Side-chain choices in a minibinder for dehydroascorbate reductase

The site addressed here, on a glutathione-dependent dehydroascorbate reductase from flowering plants, poses a mixed chemical problem. Aromatic and aliphatic side chains lie near helices carrying both positive and negative charges, so a binder has to cover nonpolar surface while leaving polar groups with partners or access to water.

The target sequence is: MAFHCSSPDLIKTMAAVKLYGFWPSPYSHRIIWALKLKGVEYEYIEEDLSNKSESLLKYNPVHKKTPVLVHGDKPIAESLVILEYIEETWPENPLLPKDPYERAMARFWIQYGVDTAAALGAFYHGRGEELEKAATELLESLKILEEQGLGDKKFFGGESMNLVDISYGALGSLLAAVEEVKGVKVLEPSTLPRLHAWARNLDELPVVKESMPAYDKLLAFVTGSMNRLAKN

The starting design, a 79-residue minibinder, is: SLEELRERYFALPEEDRRIVFEELSTVLENLYRFYRRRGLTEEGIREKRAHGERVFSEMLDIAAEGNAGELVEINSLFQ

Predicted structure:
Amino acid sequence: MAFHCSSPDLIKTMAAVKLYGFWPSPYSHRIIWALKLKGVEYEYIEEDLSNKSESLLKYNPVHKKTPVLVHGDKPIAESLVILEYIEETWPENPLLPKDPYERAMARFWIQYGVDTAAALGAFYHGRGEELEKAATELLESLKILEEQGLGDKKFFGGESMNLVDISYGALGSLLAAVEEVKGVKVLEPSTLPRLHAWARNLDELPVVKESMPAYDKLLAFVTGSMNRLAKN
Amino acid sequence: SLEELRERYFALPEEDRRIVFEELSTVLENLYRFYRRRGLTEEGIREKRAHGERVFSEMLDIAAEGNAGELVEINSLFQ
Repeated sequence: MAFHCSSPDLIKTMAAVKLYGFWPSPYSHRIIWALKLKGVEYEYIEEDLSNKSESLLKYNPVHKKTPVLVHGDKPIAESLVILEYIEETWPENPLLPKDPYERAMARFWIQYGVDTAAALGAFYHGRGEELEKAATELLESLKILEEQGLGDKKFFGGESMNLVDISYGALGSLLAAVEEVKGVKVLEPSTLPRLHAWARNLDELPVVKESMPAYDKLLAFVTGSMNRLAKN
Repeated sequence: SLEELRERYFALPEEDRRIVFEELSTVLENLYRFYRRRGLTEEGIREKRAHGERVFSEMLDIAAEGNAGELVEINSLFQ
């Protein structure tokens, strides 16, 4: 008798999807791109992180950060966790390979990105000798990513973007903005020709162009942030 | 000096100390992961400390101006 009721898949399709985000954040961009590529309709809710809403604090009480995906009334936090949730919940138009080995390798390169992000964060917060050392470490990390992760492919997903590409979105216009403000280039055609081409190809994808802020707006935000930190 | 930074920190209102503590903790975890690859040497340990203290000082300057909330936005690009 219990199963005239709708399947879990039908219920998930009808539940509202809300994304709490922050416009310059690469972690919010990850979720926006995944939802758009899945064709999932959602309500985007911009947070003022200097004055977080009651909803954000309710839905992510542990870290109190964006992004938070709310599906129905069920919150999911942490961008990489949200990406896995999206892939599992809306399996059509898969963003991970079907083959178990290829899927494991995609997840390996996503995990590798945690160390790349650490170097990128050190680059963002670094000055003088700290900045130069962070730039060197970031370059070393990106060389491995280019040679062993990307290889000769246009995207990590081959001919189209997949979750690995999505996870590395910060290497696009955000990294370019930080490089411009810092006066130190890491992602250059001379040293990272394939990854540089990848970043340009990523920026040209319709899903990215539709959702990314204009470069000048992003550059102004990074400039303002660095000026606030480096007042002396 | 670290003692000077500590004094500046405890001079802040309680809510601002909470914000600085949370933001500093997040940034230091990221920096600690970065320095873990290098941080087993005495040089790496010194670099980690100096970098962390400079970041702390910058956050304290912003918070002392009454703008602790801005730290959350500034740091959000890289957690």

The binder meets the target through helices 2, 3 and 4 and a C-terminal loop. All structures and outcomes described here are computed predictions, and none comes from an experiment. Each trial makes one or more swaps in the running best and is compared with it, and only swaps from trials with a predicted gain are carried forward.

1. S76R, in the terminal loop, gives a predicted loss. Serine rests against the target's F22, while arginine also reaches Y27 and L49 and hydrogen-bonds to the backbone of T66. The binder's Q79 loses contact with target Y27. The new contacts may not repay the cost of placing a charge among largely nonpolar residues.

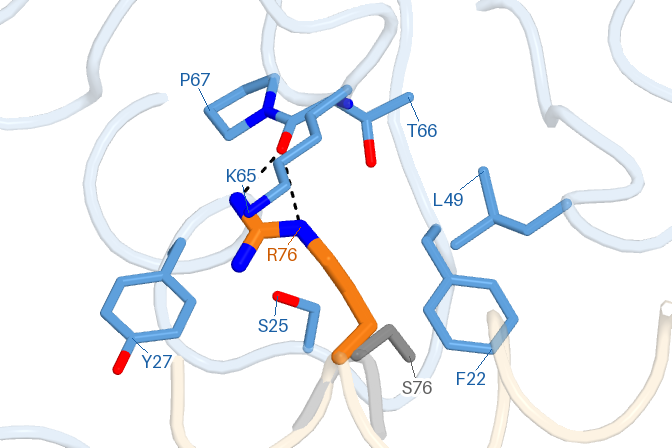
S76R near target F22, Y27, L49 and T66, with the old side chain gray, the new one orange and target residues blue. The close-ups each come from a single predicted structure, whose polar contacts are dashed; the discussion ignores those that don't recur across predictions.

2. F78M, in the same loop, leaves predicted affinity about the same. Methionine keeps the phenylalanine's contacts with target L120, Y124 and L174 and exchanges V178 for G121, so a flexible nonpolar chain seems an adequate substitute. Binder Q79 again leaves target Y27, which suggests that this contact matters little.

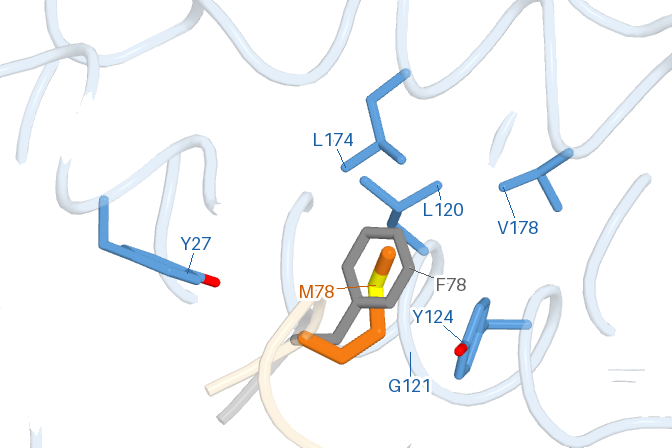
F78M among target L120, G121, Y124, L174 and V178.

3. H51A, in helix 3, makes no appreciable difference to predicted affinity. Histidine lies against target E130, which alanine hardly reaches. The histidine therefore appears to contribute little, though it stays in the running best.

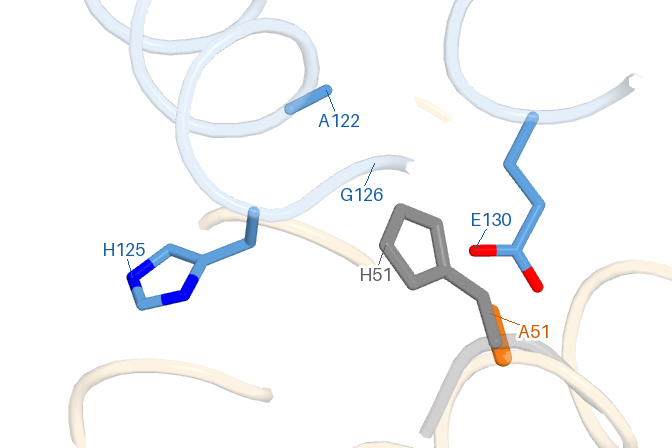
H51A beside target A122, H125, G126 and E130.

4. A50Y+R54S, both in helix 3, lowers predicted affinity. Tyrosine makes fuller contact with target E130 than alanine does. Serine, however, gives up the arginine's salt bridge to E130, its hydrogen bond to the backbone of target H125 and most of its contact with R127. These losses are the likelier cause, although the swaps are not tested separately.

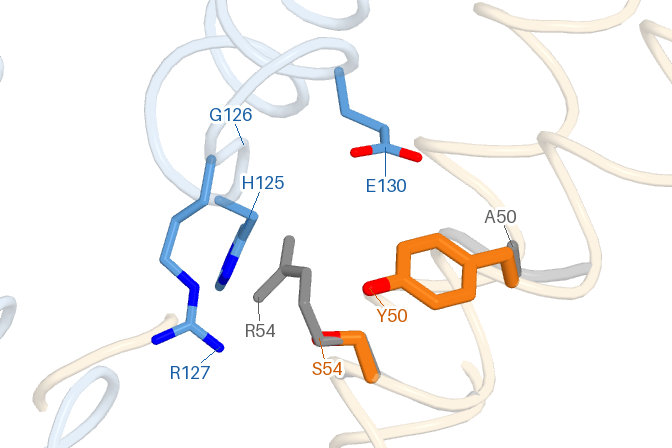
A50Y+R54S with target H125, R127 and E130.

5. H51K+E70Y, in helices 3 and 4, brings a large predicted loss. Lysine touches target E130 as histidine does, while tyrosine replaces a salt bridge to target R228 with simple contact. The binder's E65 also loses its bridge to R228, and its L31 leaves target A122. Depriving R228 of acidic partners is a plausible cause, but the lysine may share the blame.

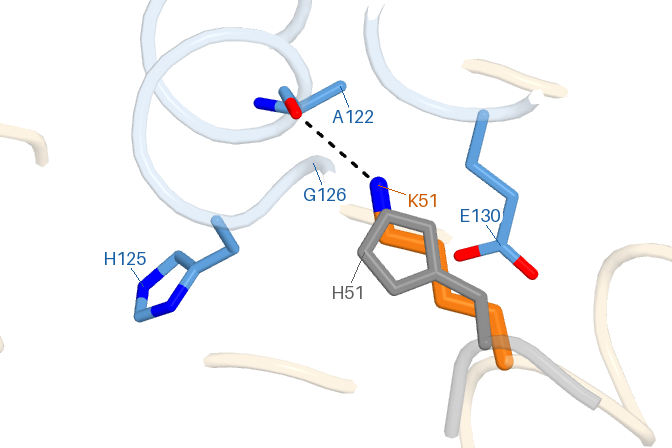
H51K near target A122, H125 and E130.

6. With N30W+E47Q, in helices 2 and 3, predicted affinity is lower. Asparagine hydrogen-bonds to the backbone of target A118, whereas tryptophan lies against G121 and H125 without that bond. Glutamine relieves a close approach of like charges at target E129, but reduces the salt bridge with K133 to a neutral hydrogen bond. Either swap could be responsible.

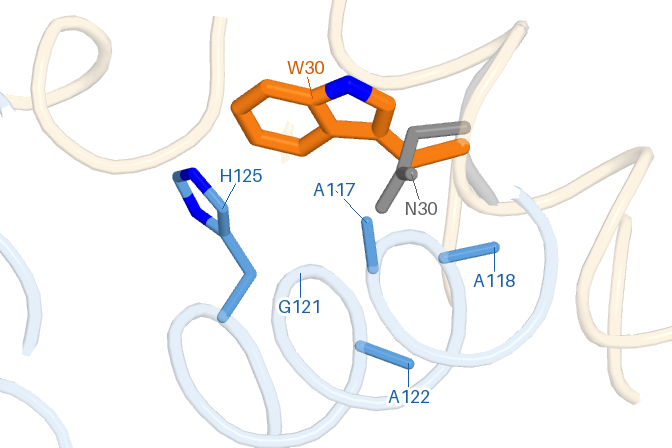
N30W beside target A118, G121 and H125.

7. N30Y+G69E, in helices 2 and 4, produces a predicted loss. Glutamate rests on target S50, which glycine only grazes. Tyrosine merely brushes target Y27, A117 and A118, and the asparagine's bond to the A118 backbone disappears, a loss that may outweigh the added contact.

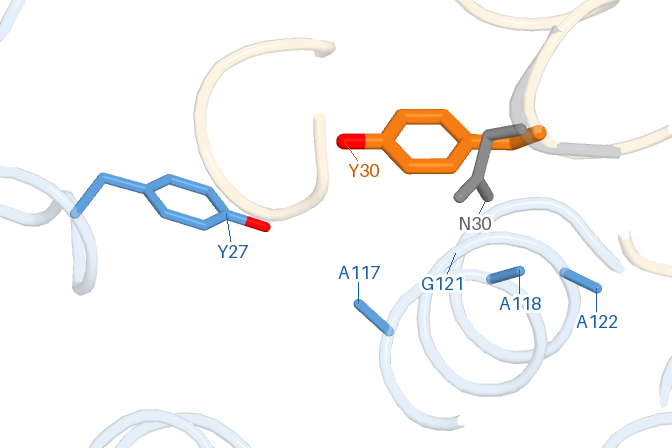
N30Y near target Y27, A117 and A118.

8. N30E+R54D, in helices 2 and 3, makes predicted affinity far lower. The variant cannot be placed reliably on the target, so its contacts are unknown. Both original residues hydrogen-bond to the target backbone, and carboxylates cannot donate such bonds. Aspartate might also repel target E130, though this is conjecture.

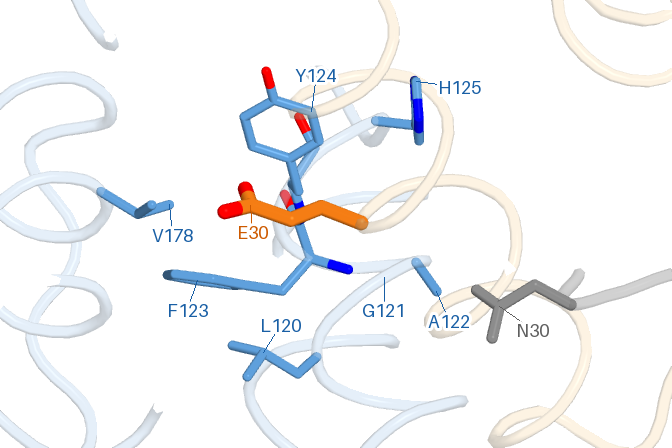
N30E, with the variant laid onto the earlier design's pose, near target G121, A122, Y124 and H125.

9. N30D alone results in a predicted loss. Aspartate is nearly the size of asparagine, yet it loses the backbone hydrogen bond and retains only a glancing contact with target A118. The position seems to need a short hydrogen-bond donor, a reading that also fits the tryptophan, tyrosine and glutamate variants.

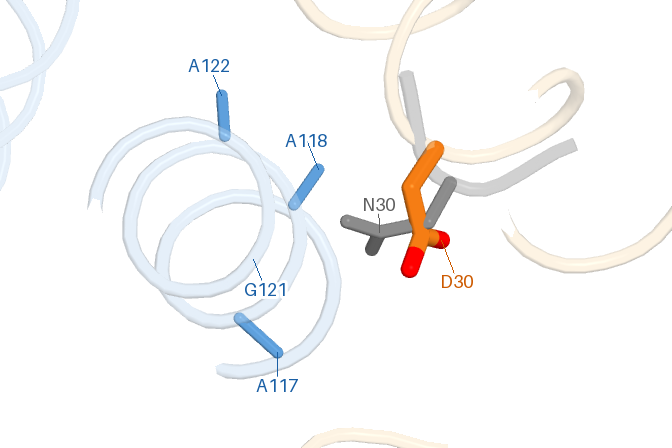
N30D with target A117, A118, G121 and A122.

10. Predicted affinity falls with R54H+N75L, in helices 3 and 4. Histidine hydrogen-bonds to target R127 but reproduces neither the E130 salt bridge nor the bond to the H125 backbone. Leucine meets target H125 more fully than asparagine does. Elsewhere, binder H51 replaces L31 against target A122, and binder L77 leaves target L174. As in trial 4, the missing arginine is the probable but unisolated cause.

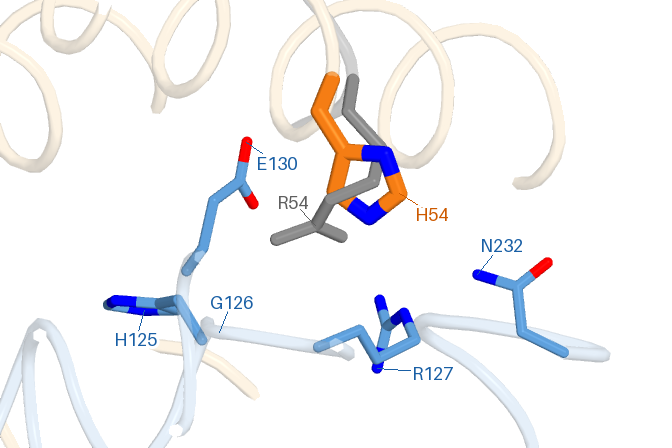
R54H beside target H125, R127 and E130.

11. E70D+S76F, in helix 4 and the loop, gives a predicted gain and becomes the running best. Aspartate preserves the salt bridge to target R228 and lies against its side chain. Where serine meets only target F22, phenylalanine sits among F22, P24, P26, Y124, L174 and F221. Binder L77 shifts from target P24 to P26 and gains a backbone hydrogen bond to Y27. Filling this nonpolar pocket probably drives the gain and would explain the contrast with S76R, although E70D may contribute.

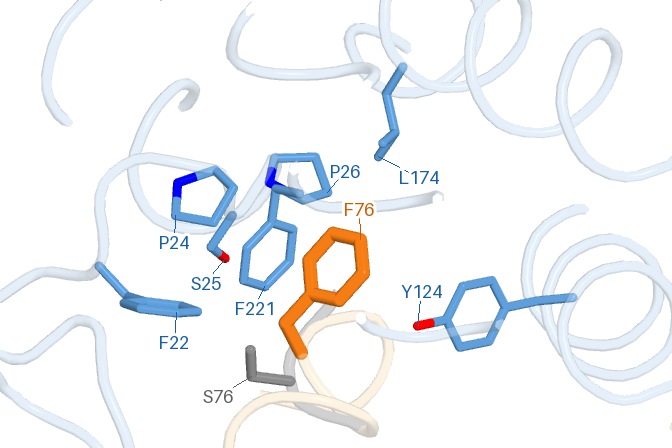
S76F among target F22, P24, P26, Y124, L174 and F221.

12. I74R, in helix 4, leaves predicted affinity essentially unchanged and is not kept. The backbone hydrogen bond to target Y124 and the contact with S225 survive, while contacts with R228 and L229 go. The main chain may matter more here than the side chain, or new contacts elsewhere, such as a hydrogen bond from binder H51 to target E130, may compensate.

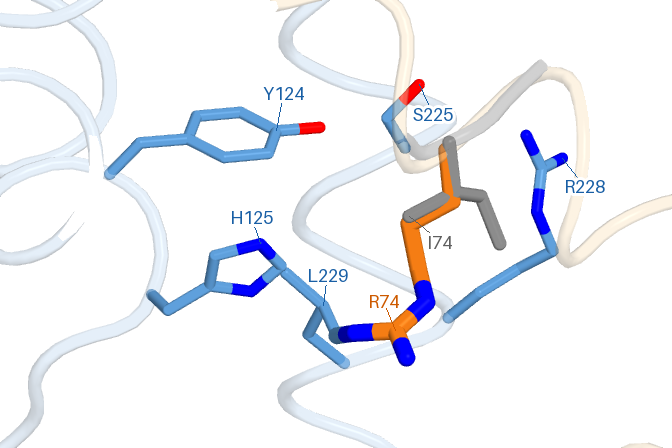
I74R near target Y124, S225, R228 and L229.

13. R6L, in helix 1, raises predicted affinity and is carried forward. Neither residue has a steady contact with the target. Binder L77 gains contact with target L174 and binder I62 loses it with target R228, but these distant changes do not clearly explain the result.

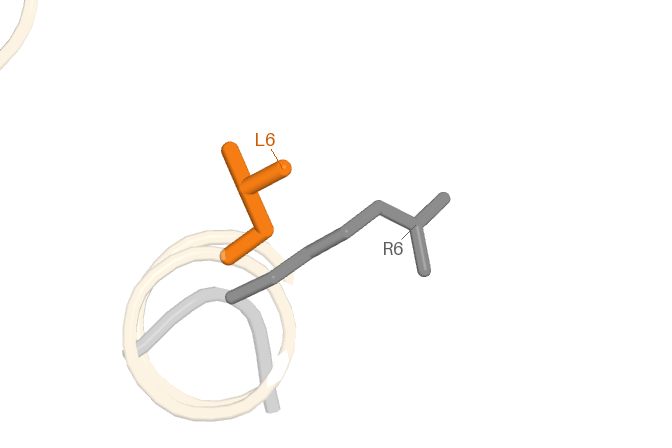
R6L, with no target residue close enough to be drawn.

14. R38K, in helix 2, yields neither a predicted gain nor a loss, so arginine stays. Lysine keeps the salt bridge to target E137, adds one to E140 and no longer lies against the like-charged K133. Binder R37 switches its bridge from target D115 to E137. Either positive side chain appears to suit this acidic patch.

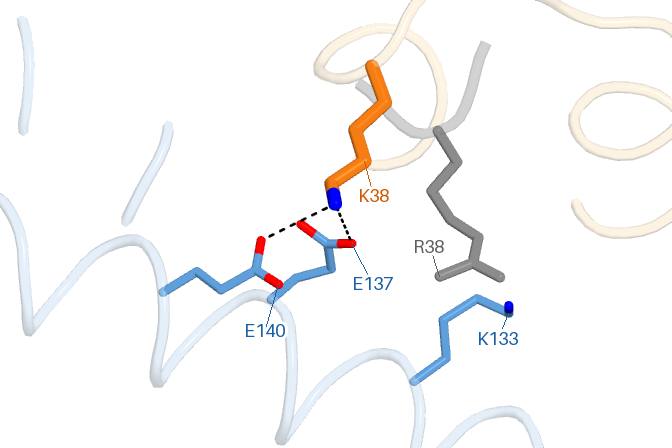
R38K with target K133, E137 and E140.

15. With H51F+F78Y, in helix 3 and the loop, predicted affinity is higher, and both swaps join the running best. Phenylalanine extends the histidine's contact with target E130 to A122, H125 and G126. Binder F78 by now lies against target G121 and H125, and tyrosine keeps those contacts while adding hydrogen bonds to the G121 backbone and to H125. Binder V55 also meets H125, as binder V27 and N75 lose their interactions with it. Both the broader nonpolar contact and the new hydroxyl plausibly help, but their shares cannot be separated.

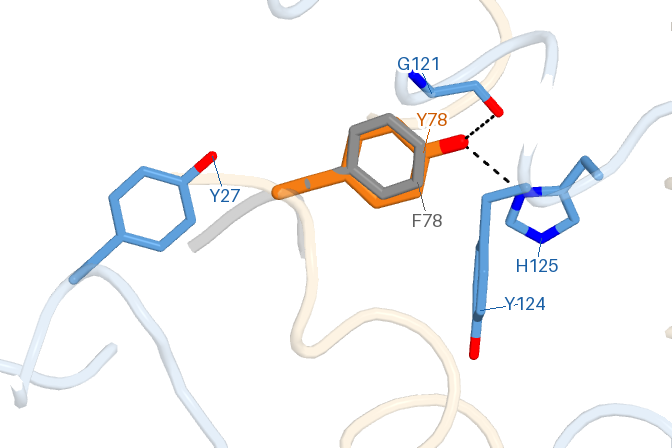
F78Y beside target G121, Y124 and H125.

16. E73D+L77H, in helix 4 and the loop, leads to a predicted loss. Aspartate leaves target F22 and the like-charged D48 for F221. Histidine retains target Y124 but loses the leucine's contacts with L120 and L174 and its backbone hydrogen bond to Y27. Binder Y78 also loses its bond to target G121. A polar ring may fit this nonpolar surface poorly, though E73D could also be costly.

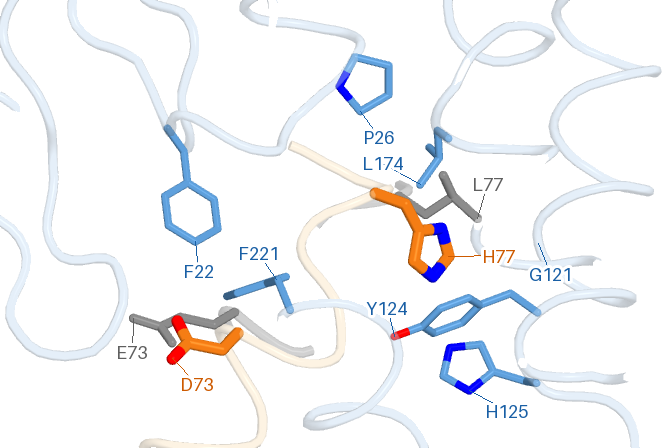
E73D+L77H among target F22, Y124, L174 and F221.

The overall best is the design from trial 15, carrying R6L+H51F+E70D+S76F+F78Y, and its predicted affinity is far higher than that of the start. Its interface is modelled with confidence, and its sequence is: SLEELLERYFALPEEDRRIVFEELSTVLENLYRFYRRRGLTEEGIREKRAFGERVFSEMLDIAAEGNAGDLVEINFLYQ

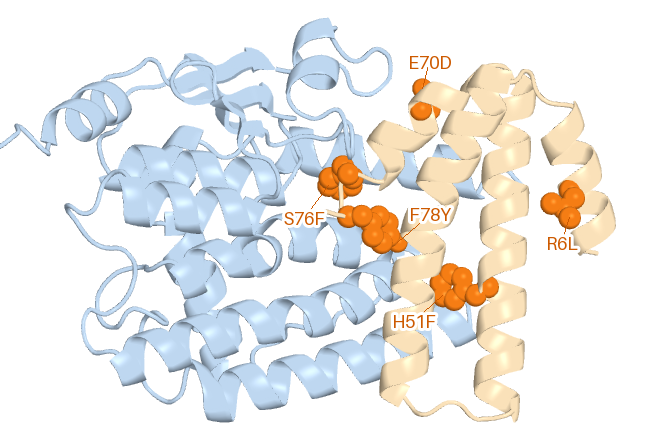
The whole final complex, with the target pale blue, the binder pale orange and the side chains that differ from the start as orange spheres.

Against this target, the predictions favor nonpolar anchors supported by well-placed polar groups. In the binder's loop, they favor phenylalanine at 76 for the pocket around target F22, Y124 and F221, leucine at 77, and tyrosine at 78 within bonding reach of target G121 and H125. On the helices, they favor a short amide at 30 for the backbone of target A118, phenylalanine at 51 and arginine at 54 for target H125 and E130, and an acid at 70 for target R228. Of these, only the preference at 30 is isolated by a single swap. Either arginine or lysine serves at 38, and leucine at 6 is favored for unclear reasons. The predictions argue against arginine in the nonpolar pocket, bulky or acidic residues at 30, and swaps that remove the salt bridges made by positions 54 and 70.